Designing a nanobody against a bacterial nucleotidyltransferase domain

The target is a bacterial protein containing a nucleotidyltransferase domain. Its site combines an acidic patch (aspartates on a loop and neighbouring strands) with aromatic side chains and several arginines.

Target sequence: MEREEVIREACGVIRRHLPATEFKVFLFGSWAKHTAEPASDIDLAVLGPKALDDMLLLRLQEEIAAIPTLRRIDVVDLHRTDERFRQEVLSHGQPL

Starting nanobody: EVQLVESGGGLVQAGGSLRLSCVASGITDSLRGMAWYRQPPGNERDWVATIYKAYISYADSVKGRFTVSRDNAKNTLYLQMNSLEPEDTATYYCWDIRRVIWGQGTLVTVSS

Predicted complex (target, then binder):
Amino acid sequence: MEREEVIREACGVIRRHLPATEFKVFLFGSWAKHTAEPASDIDLAVLGPKALDDMLLLRLQEEIAAIPTLRRIDVVDLHRTDERFRQEVLSHGQPL
Amino acid sequence: EVQLVESGGGLVQAGGSLRLSCVASGITDSLRGMAWYRQPPGNERDWVATIYKAYISYADSVKGRFTVSRDNAKNTLYLQMNSLEPEDTATYYCWDIRRVIWGQGTLVTVSS
């Protein structure tokens, strides 16, 4: 499964639970392009009106982990991060 | 079940150094996105540092004195604290930014 296809599948999981009218989704990690991080990793962030319910976040993470790929996929709720990290993702992440 | 356990706190004189540890258990892909926070006595919890893969950031008050690092083989996050000041006195907590669980904290007291 190609990287872009995995991103599309993961975003589909997110959108089944989190409507685009209320939630933004970002692909991030571009600031790490000069690191030794594997090119196969996929980092996704979500931002809604408030922090996600704990069980919903866990369910999203479980459903994304079930995508048939060896790639690591992380989903981060930007309401659970410090403001500096949040601003980095908002400024440099790719909206999906 | 996921647990975060901080250790390494104690009493140290101003100018001294301490290294805090945060051991993660029950996590299969731990430590990719972690942060350190601290709560000074009688105050709210303040952000100290974030490490997400290769991204690292520090609060202005600790930049140049504190260093965050991790050892994935041991599922351990570290905070090296140098040139400690009395204002660094706090209970220090690690935080997994992908989860909702805090550890119990480790107390650091910096005497003048």

Residues are numbered sequentially along each chain, not by an antibody scheme. Every structure and binding change here is computed, not measured. Mutations are always in the binder and are made to the parent sequence, the best design so far.

1. Problem: Take R32S, K53R and Y58K. R32 forms salt bridges with target D41, D43 and D74, K53 pairs with target D43, and Y58 makes a backbone hydrogen bond to target R84. Is predicted binding up, down or flat? Solution: Down. S32 only grazes target D74, R53 pairs with target D43 and D74, and K58 keeps the backbone bond. No single mutation can be blamed.

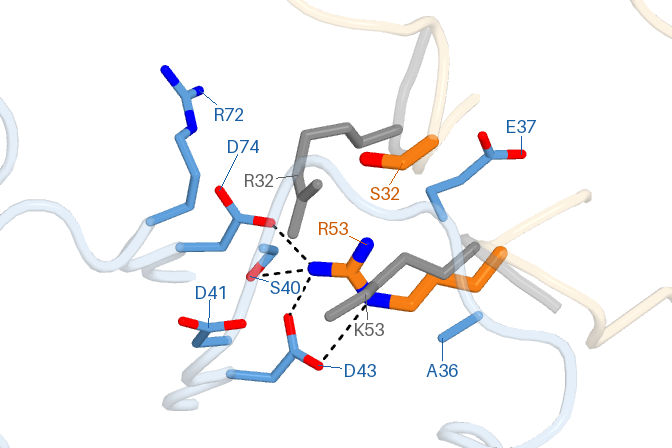
K53R and R32S near target D41, D43 and D74, with old side chains gray, new ones orange and target residues blue. In every panel, a dashed line is a polar contact in that particular model; a bond that most other predictions lack is treated as absent in the text.

2. Problem: Consider A54S, Y55W and V100L. A54 rests on target T35, Y55 on target W31, F85 and E88, and V100 on target D54. How does modelled recognition change? Solution: It improves, and this becomes the parent sequence. W55 adds target R84, L100 adds target L57 and R80, and binder S30 gains hydrogen bonds to target R72. Larger side chains probably fill the interface better, though the credit is shared.

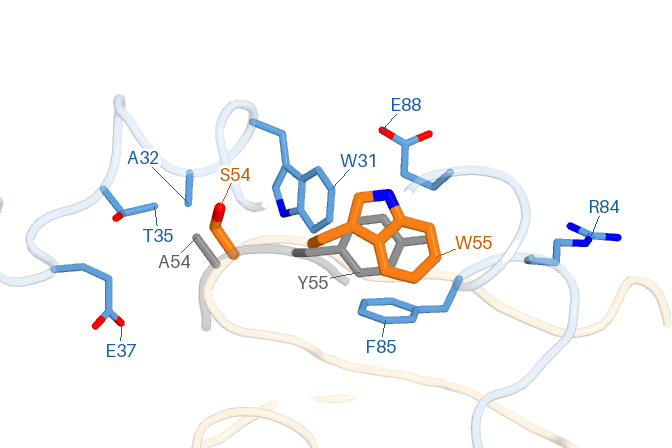
Y55W and A54S beside target W31, T35, R84 and F85.

3. Problem: Try G33S, W55F and S57F. G33 has no lasting contact, W55 lies against target W31, R84, F85 and E88, and S57 brushes target D82 and R84. Is the variant or the parent predicted to bind more tightly? Solution: The parent, by far. The variant cannot be placed reliably, so contacts offer no explanation.

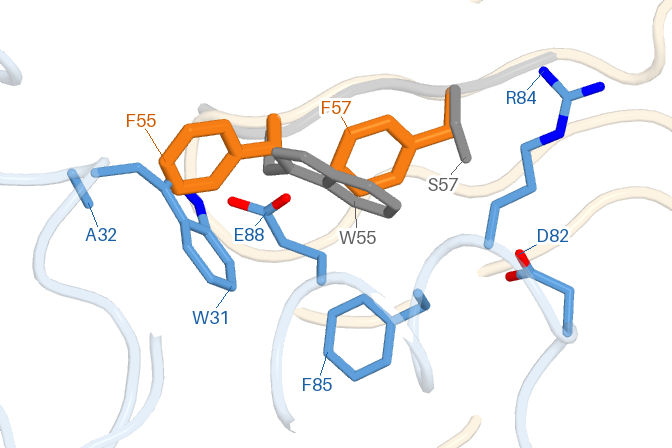
W55F and S57F overlaid on the parent's pose, near target W31, D82, R84 and F85.

4. Problem: W55M alone replaces the ring lying against target W31, R84, F85 and E88. Where does it rank in predicted binding? Solution: Below the parent. Methionine keeps the other neighbours but loses target R84, suggesting that a broad ring covers this surface better.

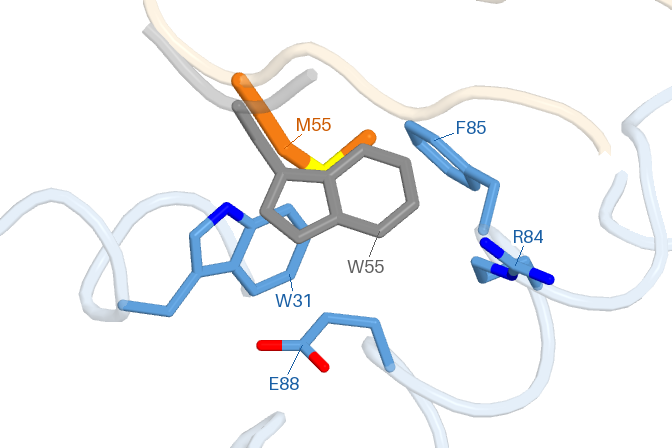
W55M beside target W31, R84, F85 and E88.

5. Problem: S57D changes a serine that only skims target D82 and R84. Does computed binding rise, fall or hold? Solution: It rises, and S57D is carried forward. The new aspartate forms a salt bridge with target R84, the likely source of the gain.

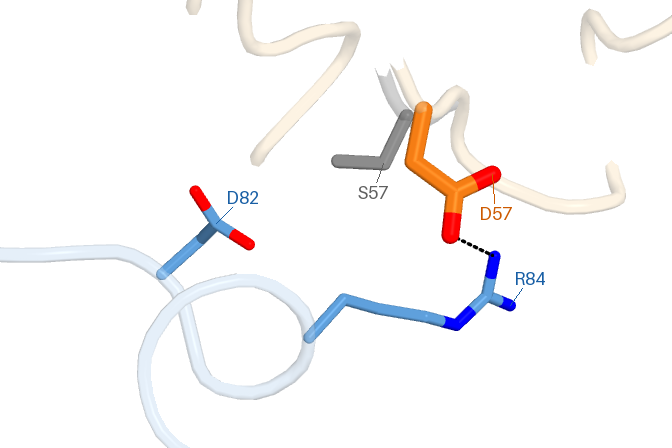
S57D near target D82 and R84.

6. Problem: Take D29Y, Y52F and Y58F. D29 grazes target R72, and Y58's backbone bonds to target R84. Y52 sits against target F28, W31 and F85 and hydrogen-bonds to target D43. What happens to predicted recognition? Solution: It worsens. Y29 finds no stable partner, F58 keeps the backbone bond, and both F52 and binder W55 lose target W31. F52 also lacks the hydroxyl that bonds to target D43, a plausible contributor.

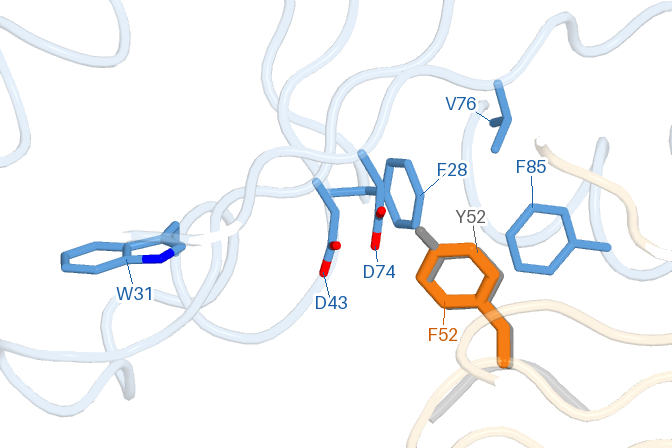
Y52F among target F28, W31, D43 and F85.

7. Problem: Y52H alone replaces the tyrosine that meets those aromatics and bonds to target D43. Which should bind more tightly, variant or parent? Solution: The parent, by a wide predicted margin. H52 still touches target F28, D43 and F85, but loses the hydrogen bond and target W31. The shorter side chain probably cannot combine tyrosine's packing and bonding.

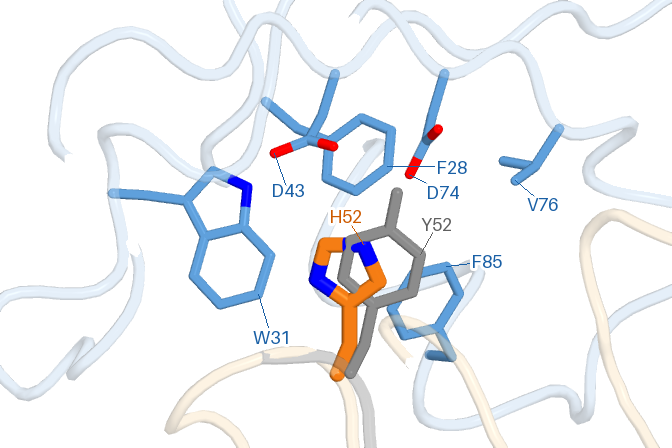
Y52H among target F28, W31, D43 and F85.

8. Problem: Consider S30G, S54P and Y58H. S30 hydrogen-bonds to target R72, S54 brushes target W31 and A32, and Y58's backbone bonds to target R84. How does modelled binding rank? Solution: Below the parent's. P54 settles against target A32, but the hydrogen bonds at 30 and 58 vanish, and binder W55 loses target W31. Glycine and proline may disturb the loops' shapes.

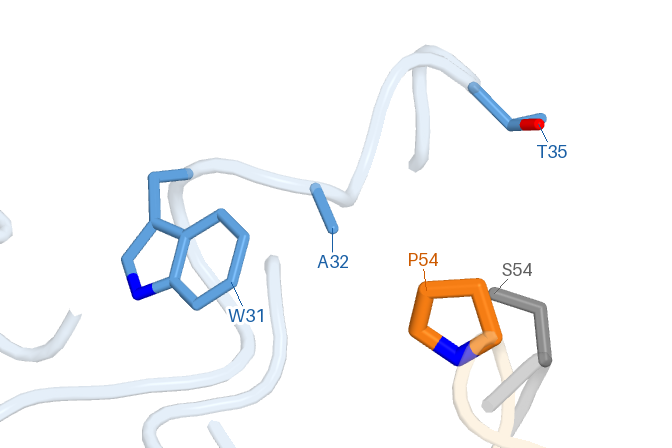
S54P near target W31, A32 and T35.

9. Problem: R98I replaces an arginine with a salt bridge to target D74 and a backbone hydrogen bond to target Q61. Is predicted binding up, down or flat? Solution: Up, and R98I joins the parent sequence. Isoleucine keeps the backbone bond and still lies against target D74, while binder Y52 gains target V76. Perhaps a compact nonpolar group fits this strand well enough to outweigh the lost salt bridge.

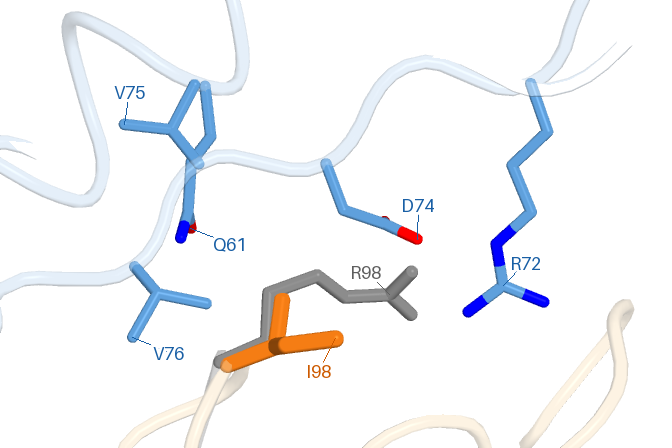
R98I beside target Q61, D74 and V76.

10. Problem: T50Y replaces a threonine hydrogen-bonded to target D82. How does computed recognition respond? Solution: It worsens sharply, and no trustworthy pose emerges. The large ring may not fit the threonine's space.

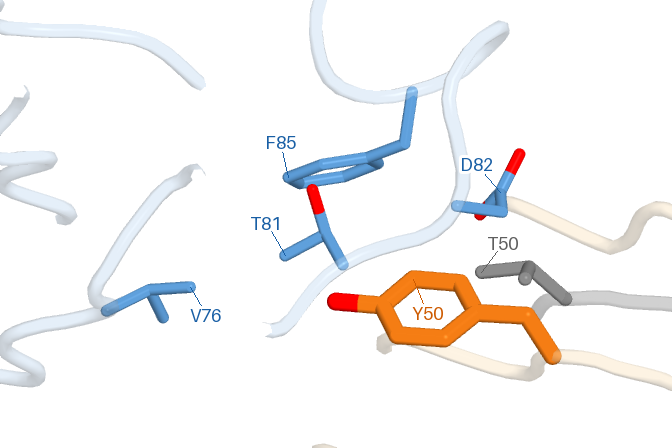
T50Y near target T81, D82 and F85.

11. Problem: Try D29V, K53L and S54A. D29 pairs with target R72 and K53 with target D43, while S54 skims target W31 and A32. Does the prediction favor variant or parent? Solution: The parent, strongly. The binder shifts, V29 and A54 have no lasting contacts, and L53 only grazes target S91. Losing these charge pairs together may unseat the loops.

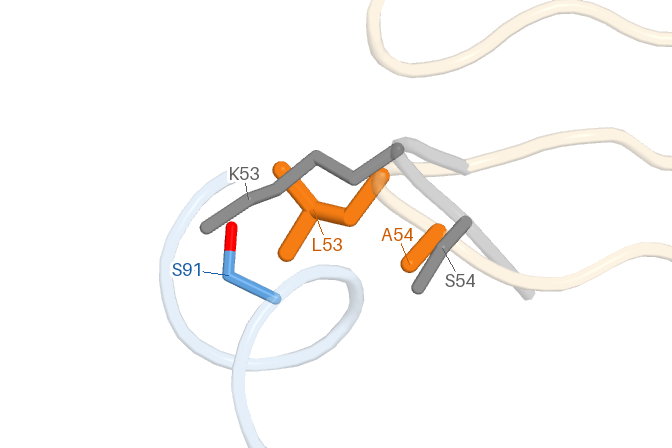
K53L and S54A near target S91, with the old binder overlaid on the new pose.

12. Problem: Take S30F, R32T and S54D. S30 hydrogen-bonds to target R72, R32 pairs with target D41, D43 and D74, and S54 brushes target W31 and A32. Where does predicted binding rank? Solution: About level, so the parent stays. F30 lies against target P38 and R72, T32 hydrogen-bonds to target D74, and the new aspartate grazes target T35. These contacts may offset those lost.

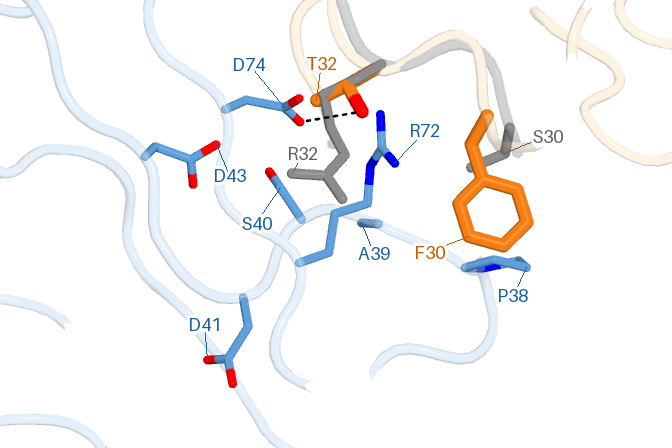
R32T and S30F near target P38, D41, R72 and D74.

13. Problem: Y58S changes a residue whose backbone bonds to target R84. Does modelled binding rise, fall or hold? Solution: It roughly holds, and the parent is kept. Serine makes the same backbone bond, so the ring appears dispensable.

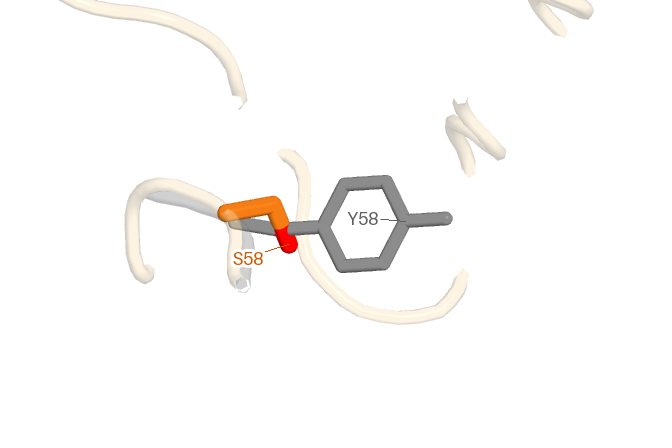
Y58S, with no target residue close enough to be drawn.

14. Problem: W55L replaces the tryptophan covering target W31, R84, F85 and E88. What happens to predicted recognition? Solution: It worsens. Leucine keeps only a light touch on target F85 and, like methionine, seems too small to span this surface.

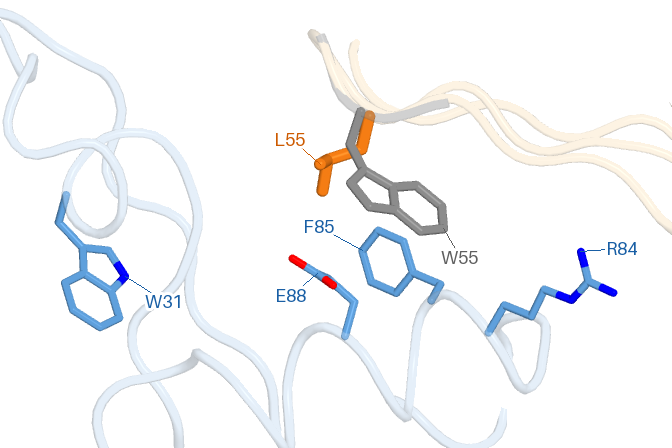
W55L beside target W31, R84, F85 and E88.

15. Problem: R32N replaces the arginine that pairs with target D41, D43 and D74 and lies against target R72. Which is expected to bind more tightly, variant or parent? Solution: Neither; they look equivalent, and the parent stands. N32 makes only glancing contacts, while binder D29 now rests on target R72. Relief of repulsion from that arginine may balance the lost salt bridges.

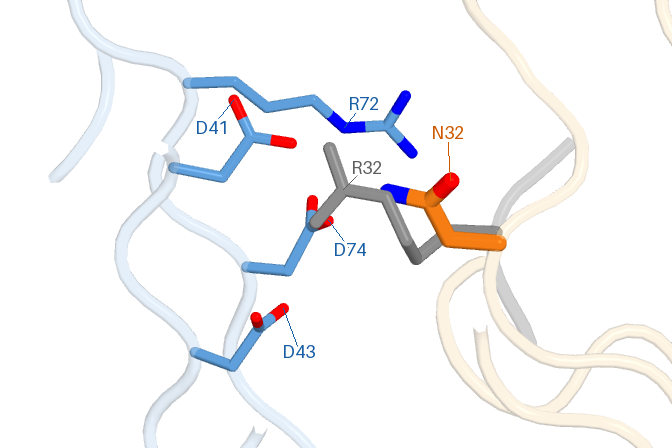
R32N near target D41, D43, R72 and D74.

16. Problem: Consider S54T, W55R and D57K. S54 skims target W31 and A32, W55 covers target W31, R84, F85 and E88, and D57 pairs with target R84. How does computed binding rank? Solution: Far below the parent's, with no dependable pose. New positive charges near target R84 plausibly repel it, though no mutation is isolated.

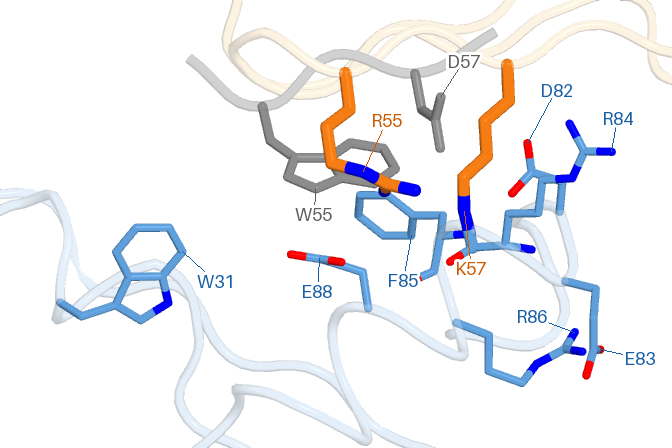
W55R and D57K near target W31, R84, F85 and E88.

17. Problem: Try S30N, Y52R and S54T. S30 bonds to target R72, and S54 brushes target W31 and A32. Y52 meets target F28, V76 and F85 and bonds to target D43. Is predicted binding up, down or flat? Solution: Steeply down, and the pose is uncertain. Placing a charge among nonpolar residues at 52 is one possible cause.

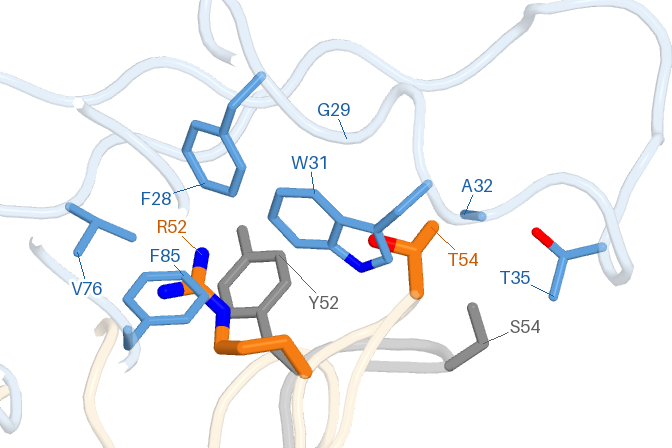
Y52R and S54T overlaid on the parent's pose, near target F28, W31, V76 and F85.

18. Problem: Y52L replaces the tyrosine that touches target F28, V76 and F85 and bonds to target D43. How does modelled recognition change? Solution: It worsens. Leucine keeps target F28 and F85 but loses target D43 and V76, and binder W47, W55 and L100 also shed contacts. Nonpolar bulk alone appears insufficient here.

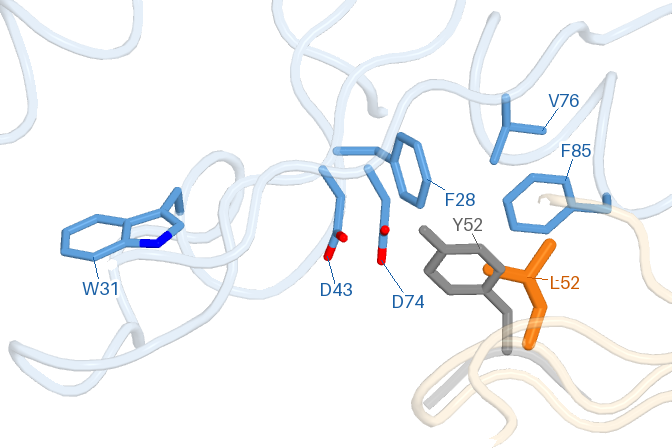
Y52L among target F28, D43, V76 and F85.

The best design is variant 9, carrying A54S, Y55W, S57D, R98I and V100L. It is predicted to bind far better than the starting nanobody, with a confidently modelled interface.

Final sequence: EVQLVESGGGLVQAGGSLRLSCVASGITDSLRGMAWYRQPPGNERDWVATIYKSWIDYADSVKGRFTVSRDNAKNTLYLQMNSLEPEDTATYYCWDIIRLIWGQGTLVTVSS

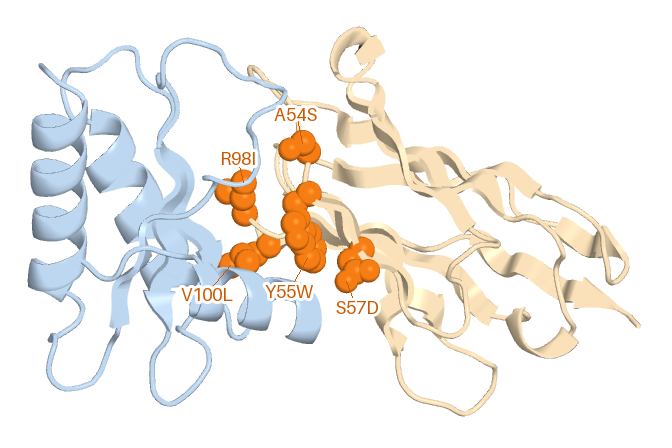
The final complex, with the target pale blue, the binder pale orange and side chains that differ from the start as orange spheres.

What does this target want? The predictions favor an aromatic core in the binder's CDR2: tyrosine at 52, lying against target F28 and F85 while bonding to target D43, and tryptophan at 55, spanning target W31, R84 and F85. They favor aspartate at 57 opposite target R84 and isoleucine at 98 against target D74. Leucine at 100 and the charged D29 and K53 also look useful, though none is tested alone. Positions 32 and 58 tolerate some smaller polar residues. The predictions argue against a bulky ring at 50, replacing Y52, shrinking W55 and, less certainly, adding positive charge near target R84.